# Reading a minibinder interface, one side chain at a time

The target is the alpha subunit of protocatechuate 3,4-dioxygenase from Betaproteobacteria: MTTNSSNESSNESSNESSKITTSQTIGPFSHEAWQWSVDATADVETTAPTVTVRGVIYDGDGTPINDAQLEAWTPHAAQAEAQQAIPGFRRIPSGEAGEFQFRLSRPADAPADAPAAFVTIFARGLVKHQFTAVFLDDAPPSPLLAQVPEERRGTLLARRQPDGSYRWDIRMQGDGETVFFDYT

The starting design is a 63-residue minibinder: NRRKEFLLRLLRDGYEMMPGDDEAYAQYLFLMKRIAAAVFPEEEAEEVSREMDEIVEEVKRQQ

Computed backbone of the complex, before any changes:
């Protein structure tokens, strides 16, 4: 008898094919389900100025979320990334330690007070996907950020690092919870 | 057309792969339409926006 394809291996041996009852949690949040778009939106090489943001995404207990997907987008990268399917758009999986990174073009004519990116978060265990934005701590004040209560604005600020990149951790719940927006 | 197909696929994947409420789906659709407006000429962006509406209605009927 032929075995059902649903019996494909997903045990801890990453190359094995068999019935994987516990691994059935790899549904829509697995990197495999999203890999086509992660590859299609990979960072590009460019001579234009860029911003690199990296961090860790955490659940409400402070545990890294290793199967989240982020979407980062800026409308201001169009010319610098004209060869991308969607300029200024990245789909980014979180890693085993919850780490994520993206690099976007930020041309000189982009508004200095614009967020570095609008960010959408998809994660198992959430009621729904969440919307937010990340701002650079050395950028001019943003009207969008000014709408956030002052004591919570820091949750949307990416901190400039010695190597020129920016650090931004995302906390889905709990102490230091990242501010989430309603775009409509 | 590769750009359009890519964006429409992103939208469908987002709706089909993650349960959400009507408000969250409306917000994601709004964001996707902003992206379309940024990357297509106005007339083409309007056509893509209508195709997005059709996808959302299709997905909602299947829930």
């Amino acid at each position: 008898m032929t075995t059902n394809s649903s019996n494909e291996s997903s045990n801890e041996s990453s190359n094995e094919s068999s019935k994987i009852t516990t691994s059935q949690t790899i549904g829509p949040f697995s990197h495999e389900a999203w890999q086509w778009s992660v590859d299609a939106t990979a960072d590009v090489e460019t001579t234009a100025p860029t911003v690199t943001v990296r961090g860790v995404i955490y659940d409400g207990d402070g545990t890294p979320i290793n199967d989240a997907q982020l979407e980062a987008w800026t409308p201001h990268a169009a010319q610098a990334e004209a060869q991308q399917a969607i300029p200024g758009f990245r789909r980014i999986p979180s890693g085993e330690a919850g780490e994520f990174q993206f690099r976007l073009s930020r041309p000189a004519d982009a508004p200095a007070d614009a967020p570095a990116a609008f960010v959408t978060i998809f994660a198992r265990g959430l009621v729904k996907h969440q919307f937010t934005a990340v701002f650079l701590d050395d950028a001019p004040p943003s009207p969008l950020l000014a709408q956030v209560p002052e004591e919570r604005r820091g949750t949307l600020l990416a901190r400039r690092q010695p190597d020129g990149s920016y650090r931004w951790d995302i906390r889905m719940q709990g102490d230091g919870e990242t501010v989430f927006f309603d775009y409509t | 057309n590769r750009r359009k197909e890519f964006l429409l696929r992103l939208l469908r994947d987002g709706y089909e792969m993650m349960p959400g409420d009507d408000e969250a789906y409306a917000q994601y659709l709004f964001l996707m339409k902003r992206i379309a407006a940024a990357v297509f000429p106005e007339e083409e962006a309007e056509e893509v926006s209508r195709e997005m509406d059709e996808i959302v209605e299709e997905v909602k009927r299947q829930q």

The site centers on target strands that present Trp73, Phe89, Phe118, Phe122 and Phe131, with charged Glu71 and Arg91 among them. Around these lie a target helix bearing Trp36 and loops carrying Pro28, Ile86, Val127 and Tyr183. The binder meets this surface with its first two helices.

Every structure and binding outcome here is a computational prediction, and none comes from an assay. Each round makes substitutions in the best design so far, the incumbent, and compares the result with it.

## The first helix and the strand surface

Round 1 makes R3M, and predicted engagement of the target is essentially unchanged. The binder's Arg3, near the start of helix 1, hydrogen-bonds to the backbone of target Gln84 and Ala85. Methionine cannot donate those bonds and instead rests against target Pro87. The nonpolar contact may offset the lost polar ones. The starting design remains the incumbent.

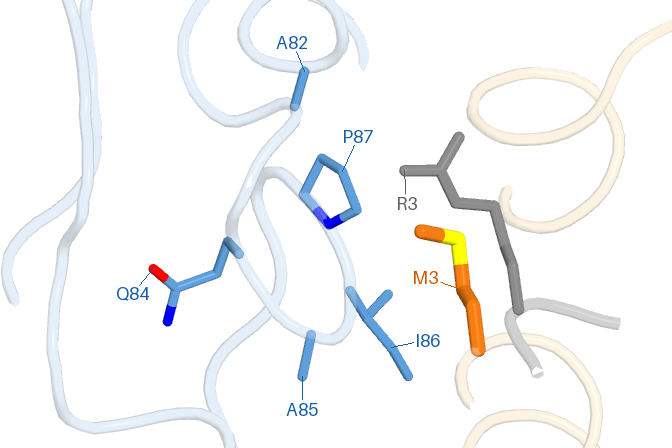
R3M beside target Ala82 and Gln84 through Pro87, with the old side chain gray, the new one orange and target residues blue. Each close-up shows one of several predicted models, with close polar atoms joined by dashes; the discussion ignores those that don't recur across predictions.

Round 2 pairs D21Q with Y28L, which according to the structural model decreases binding. Binder position 21, in a loop, only grazes the target either way. Tyr28, on binder helix 2, hydrogen-bonds to target Glu71 and lies against Thr120, Phe122, His129 and Phe131. Leucine has neither ring nor hydroxyl, and it scarcely reaches Glu71 and Phe122. That loss is the likelier cause, though the substitutions are not separated. Both are dropped.

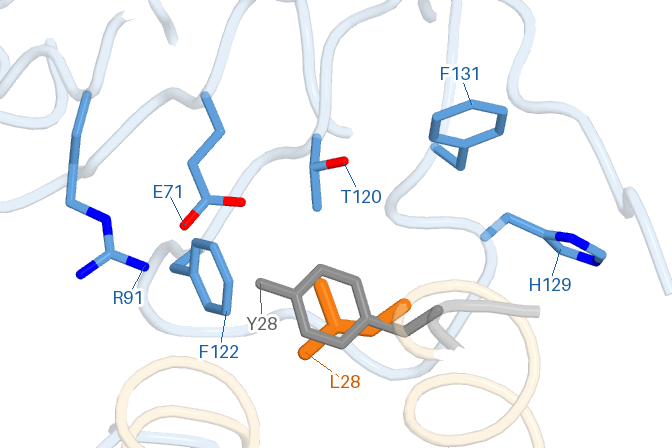
Y28L among target Glu71, Arg91, Thr120, Phe122, His129 and Phe131.

Round 3 brings R3K and M18G, which seem not to matter for predicted binding. The binder's Lys3 touches target Ala85 without arginine's backbone bonds. At the other end of helix 1, glycine gives up Met18's packing against target Phe122 and Lys128. A new salt bridge between binder Asp13 and target Arg91 may help compensate. The incumbent stays.

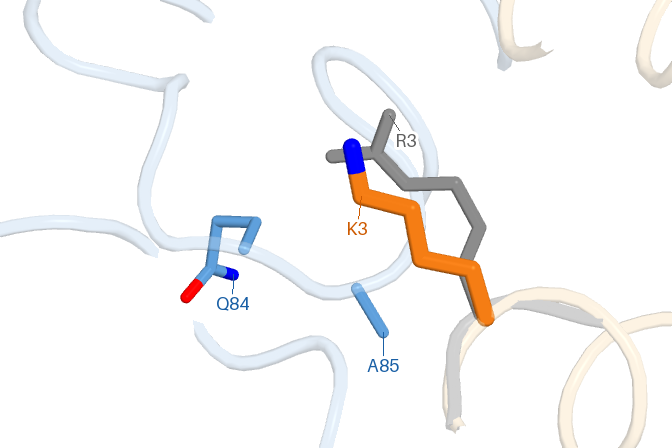
R3K near target Gln84 and Ala85, with the old binder overlaid on the new pose.

Round 4 combines R3Y and L7A, and expected affinity is sharply reduced. In the incumbent, binder Arg3 bonds to the target loop while Leu7 lies against that loop's Ile86. The variant cannot be placed reliably, so it offers no contacts to inspect. Replacing arginine with a rigid ring while shortening leucine might loosen both holds at once. Neither substitution is kept.

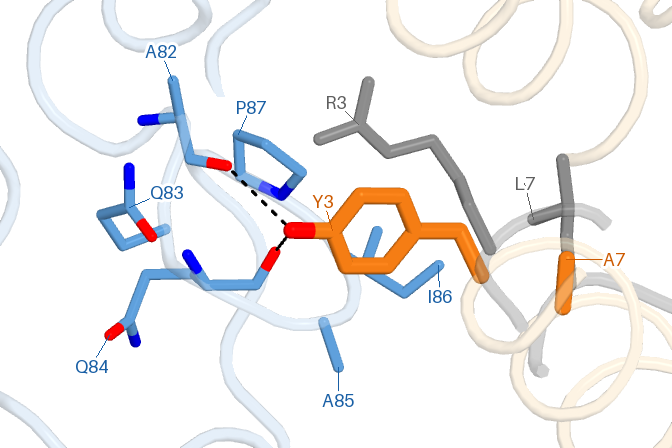
R3Y and L7A along the target loop from Ala82 to Pro87.

## The rim, from target Tyr183 to Trp36 and Pro28

With A26S and Q27H in round 5, the binder is predicted to rank alongside the incumbent. Both sit on helix 2, where position 26 makes no lasting target contact before or after. Binder Gln27 meets target Phe131, Asp182 and Thr184, whereas histidine meets Phe131 and Tyr183. A polar side chain of similar size apparently serves about as well, and the starting design holds its place.

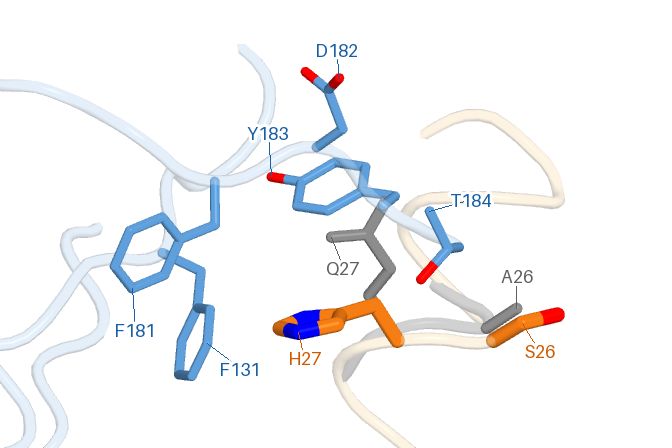
A26S and Q27H near target Phe131 and Phe181 through Thr184.

Round 6 makes F6I and Q62R, and modelled engagement of the target intensifies. On binder helix 1, Phe6 spreads across target Trp36, Ala40, Thr41, Ala85 and Ile86, while isoleucine retains only Trp36 and Ile86. Binder position 62, on helix 3, has no stable contact in either form. The smaller, branched side chain may fit more comfortably, but the contacts do not explain the gain or say which substitution supplies it. Both enter the new incumbent.

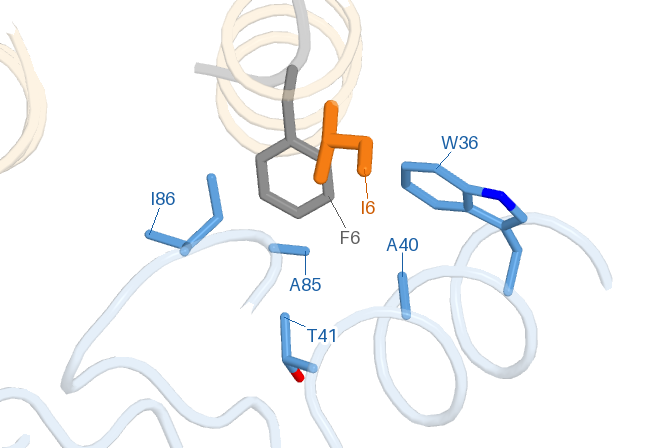
F6I with target Trp36, Ala40, Thr41, Ala85 and Ile86.

Round 7 tries E16W alone, and in the structural model it increases binding. The binder's Glu16, late in helix 1, has no steady partner, whereas tryptophan brushes target Pro28. Aromatic rings often pair well with proline, but so light a touch may be only part of the explanation. Elsewhere, binder Arg3 gains contact with target Ile86 and binder Gln27 bonds to the backbone of target Tyr183, while packing against target Lys128 is lost. Trp16 is carried forward.

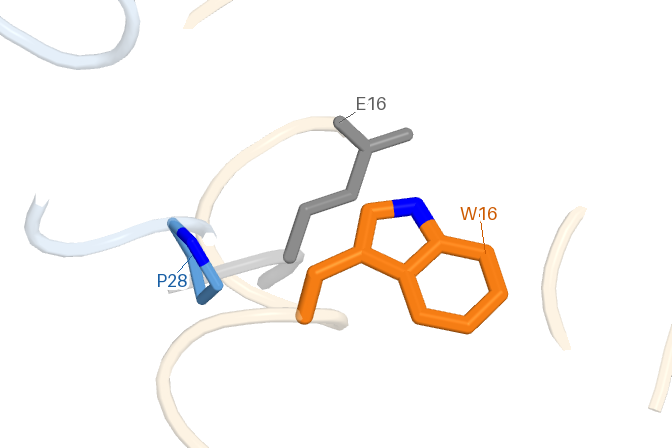
E16W next to target Pro28.

Round 8 applies D13E and W16E, a pair that seems to hurt predicted binding. The longer Glu13 on binder helix 1 preserves the hydrogen bond to target Trp36 and adds packing against it. Binder Glu16 loses touch with target Pro28, and binder Met17 leaves target Phe122. Undoing the previous round's gain plausibly accounts for the decline, although D13E may contribute. The incumbent keeps Asp13 and Trp16.

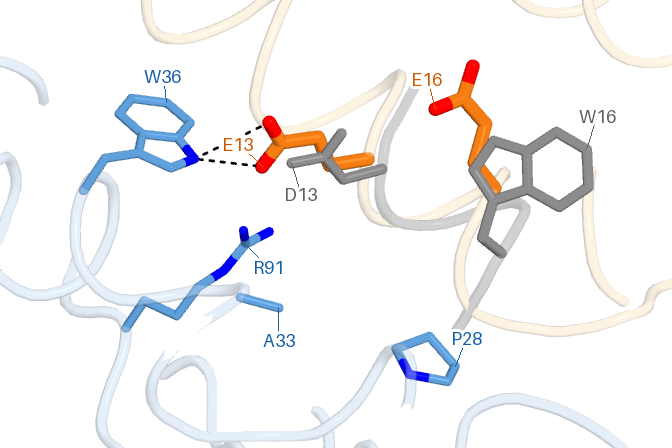
D13E and W16E with target Pro28, Ala33, Trp36 and Arg91.

## Both ends of the first helix

After R3K and I35V in round 9, computed affinity is about the same. Binder Lys3 stays against target Ala85 and Ile86 but lacks Arg3's backbone bonds to Ala82, Gln84 and Ala85, again suggesting that these are dispensable. On binder helix 2, Val35 reaches target Trp73 and Phe89 just as isoleucine does, preserving a branched hydrocarbon against aromatic rings. The incumbent is unchanged.

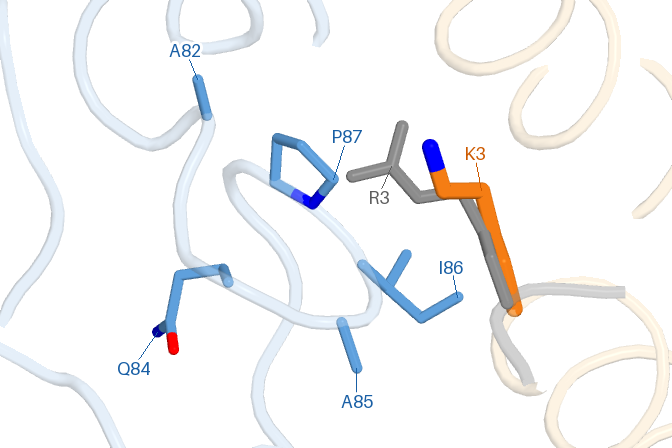
R3K beside target Ala82, Gln84, Ala85, Ile86 and Pro87.

With R3K and R9N in round 10, the binder is expected to rank below the incumbent. Its Lys3 now contacts only target Ile86. Its Asn9, also on helix 1, still meets target Trp36, so the contacts give no clear explanation. Since R3K appears in two neutral variants, suspicion falls on R9N: short asparagine may cover the tryptophan ring less well than arginine. The pair is set aside.

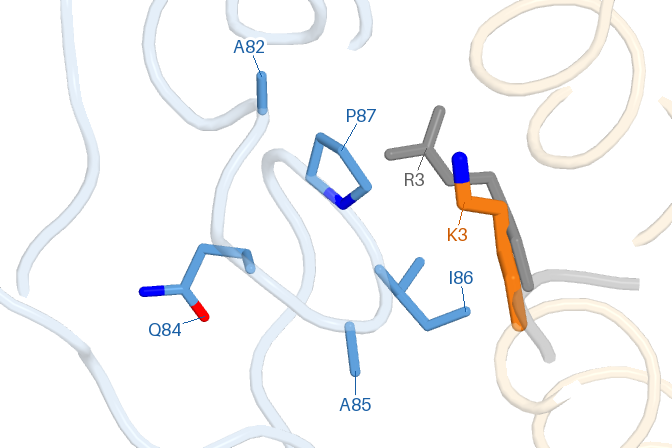
R3K facing the target loop at Ala82 and Gln84 through Pro87.

Round 11 joins W16E with P19G, and predicted engagement strengthens. Binder Pro19, in the loop after helix 1, has no consistent target contact, while glycine skims target Leu126 and Val127. Binder Glu16 now settles against target Pro28. Nearby, binder Met17 gains target Arg91 and binder Met18 gains target Gln130 and Phe131, though binder Asp13 loses its bond to target Trp36.

This variant becomes the incumbent. It differs from the round 6 design only by P19G, which points to glycine as the useful change. A more flexible loop may let the end of the helix sit closer to the target.

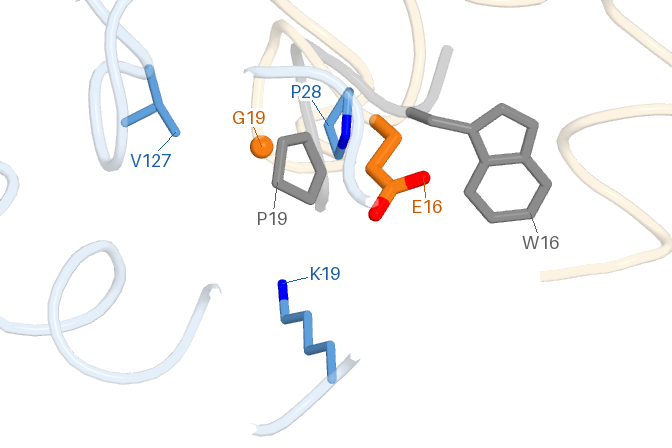
W16E and P19G with target Lys19, Pro28 and Val127.

## The second helix against target Trp73

Round 12 introduces M32R and R34M, and the model shows a large decrease in binding. Binder Met32 lightly touches target Glu71 and Phe89. Arginine there forms a salt bridge with Glu71 but also brings its positive charge close to target Arg91. Meanwhile, binder Met34 keeps Arg34's contact with target Trp73 and loses Phe118. Repulsion and the cost of taking a charge out of water may outweigh the salt bridge. Both substitutions are discarded.

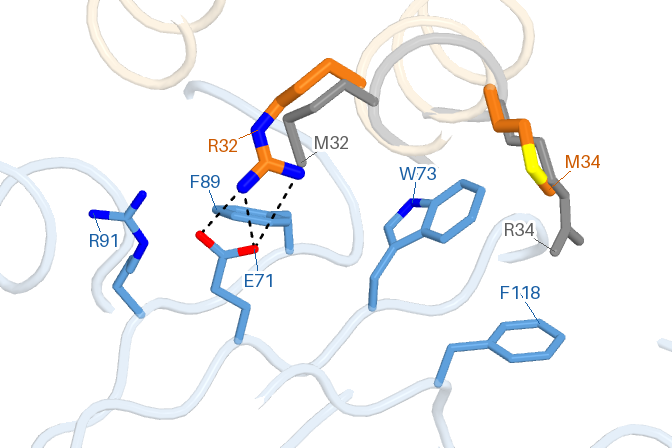
M32R and R34M among target Glu71, Trp73, Phe89, Arg91 and Phe118.

Round 13 tests D13E with R34M, which appear to make little difference to computed binding. Binder Glu13 hydrogen-bonds to and leans on target Trp36, which Asp13 now hardly reaches. Binder Met34 again holds target Trp73 without Phe118. Unless Glu13 is masking a substantial loss, methionine is tolerated here, making M32R the likelier source of the previous drop. The incumbent stands.

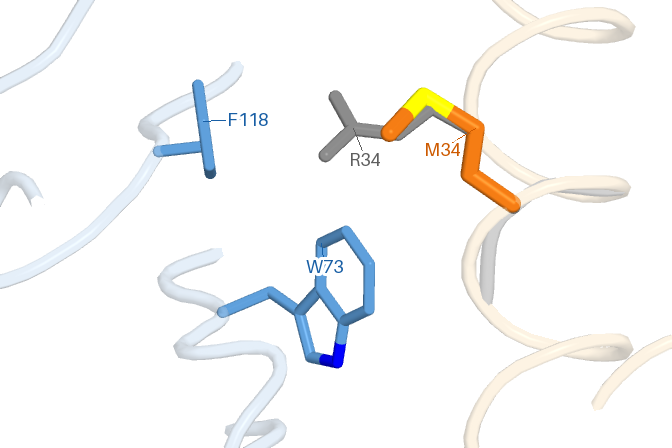
R34M beside target Trp73 and Phe118.

Round 14 makes R9K and I35H, and predicted affinity falls steeply. Binder Lys9 still touches target Trp36, and binder His35 still touches target Trp73 and Phe89, so the direct partners do not explain it. Farther off, binder Glu16 and Met17 both lose target Pro28. Polar histidine may suit this greasy patch less well than isoleucine or valine, though R9K could share the blame. Neither is retained.

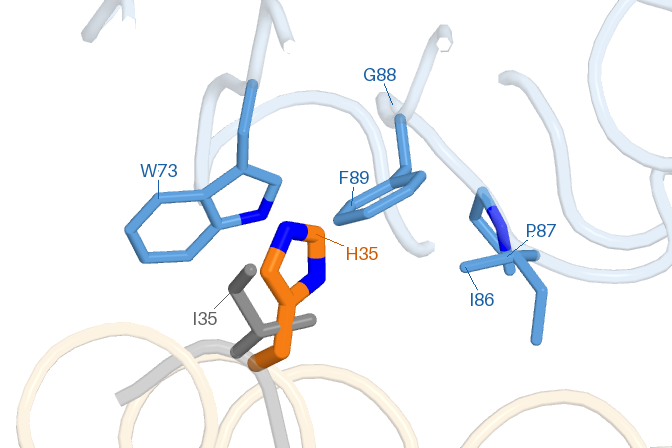
I35H with target Trp73 and Ile86 through Phe89.

## The second helix against target Phe131

With R9I and Q27R in round 15, the modelled binder ranks below the incumbent. Its Ile9 remains on target Trp36. Its Arg27 keeps target Phe131 and hydrogen-bonds to Tyr183, but gives up glutamine's contacts with Asp182 and Thr184. The whole binder shifts, taking its Leu10 off target Trp36 and its Phe30 off target Tyr183. Either substitution could drive that movement, and neither goes forward.

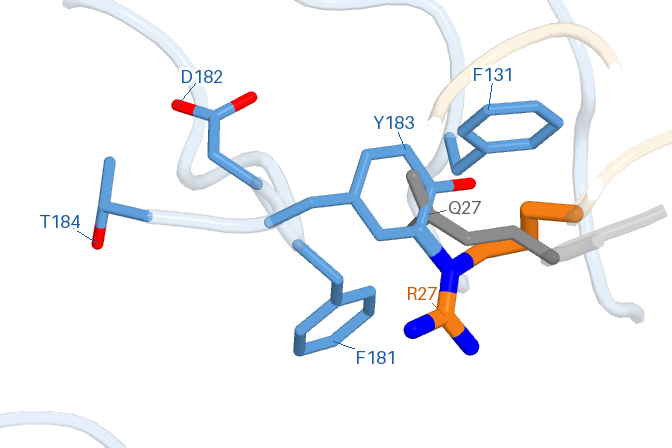
Q27R near target Phe131 and Phe181 through Thr184.

Round 16 combines E16Q and Y28M, and computed engagement wanes. Binder Gln16 rests on target Pro28 as glutamate does, although neighboring Met17 loses that contact. Binder Met28 retains only target Phe122, surrendering tyrosine's hydrogen bond to Glu71 and its packing against Thr120 and Phe131. As with leucine, a simple hydrophobic side chain seems a poor replacement for a ring with a polar tip. The incumbent stays.

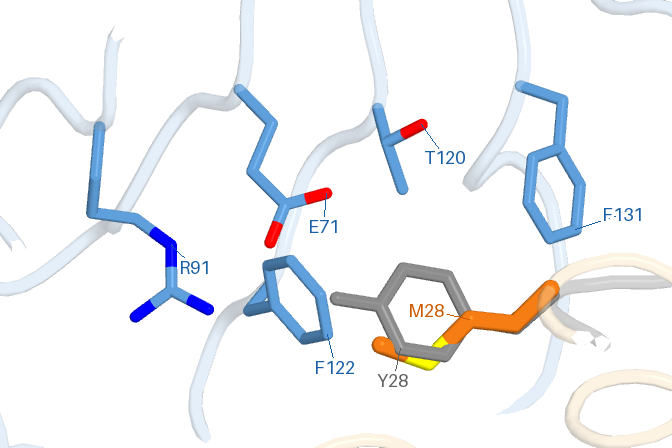
Y28M among target Glu71, Arg91, Thr120, Phe122 and Phe131.

## The interface as a whole

The best design is the round 11 variant, which carries F6I, P19G and Q62R and ranks far above the start in predicted binding: NRRKEILLRLLRDGYEMMGGDDEAYAQYLFLMKRIAAAVFPEEEAEEVSREMDEIVEEVKRRQ

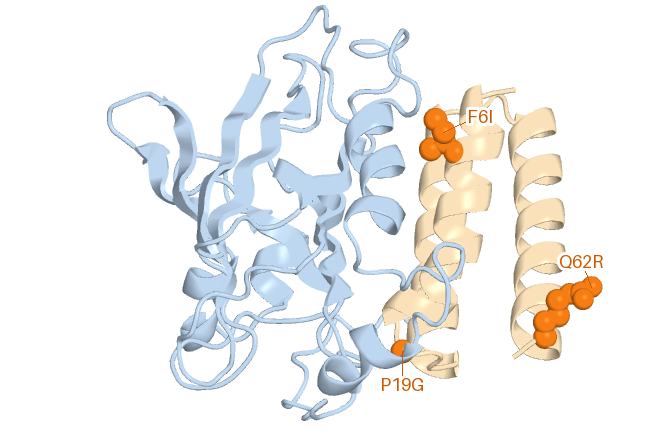
The final complex, with the target pale blue, the binder pale orange and side chains that differ from the start shown as orange spheres.

On binder helix 2, the predictions favor Tyr28, whose ring lies against target Phe122 and Phe131 while its hydroxyl bonds to Glu71. They also favor a branched hydrophobic residue at binder position 35 for target Trp73 and Phe89, and glutamine or histidine at binder position 27 beside target Tyr183. The binder's Phe30, Leu31 and Val39 extend this face but are never varied, while position 34 appears to accept arginine or methionine.

On binder helix 1, the favored design sets Ile6, Leu7, Arg9 and Leu10 around target Trp36 and Ile86, and lays Met17 and Met18 on target Phe122, with glycine in the loop just beyond. Binder position 3 tolerates methionine or lysine, and tryptophan at 16 helps when position 19 is proline.

The predictions argue against leucine or methionine at binder position 28, histidine at 35, and a positive charge at 32 close to target Arg91. They also suggest caution about shortening Leu7, replacing Arg9 or putting arginine at 27 in the binder. Each of these warnings is inferred from paired substitutions.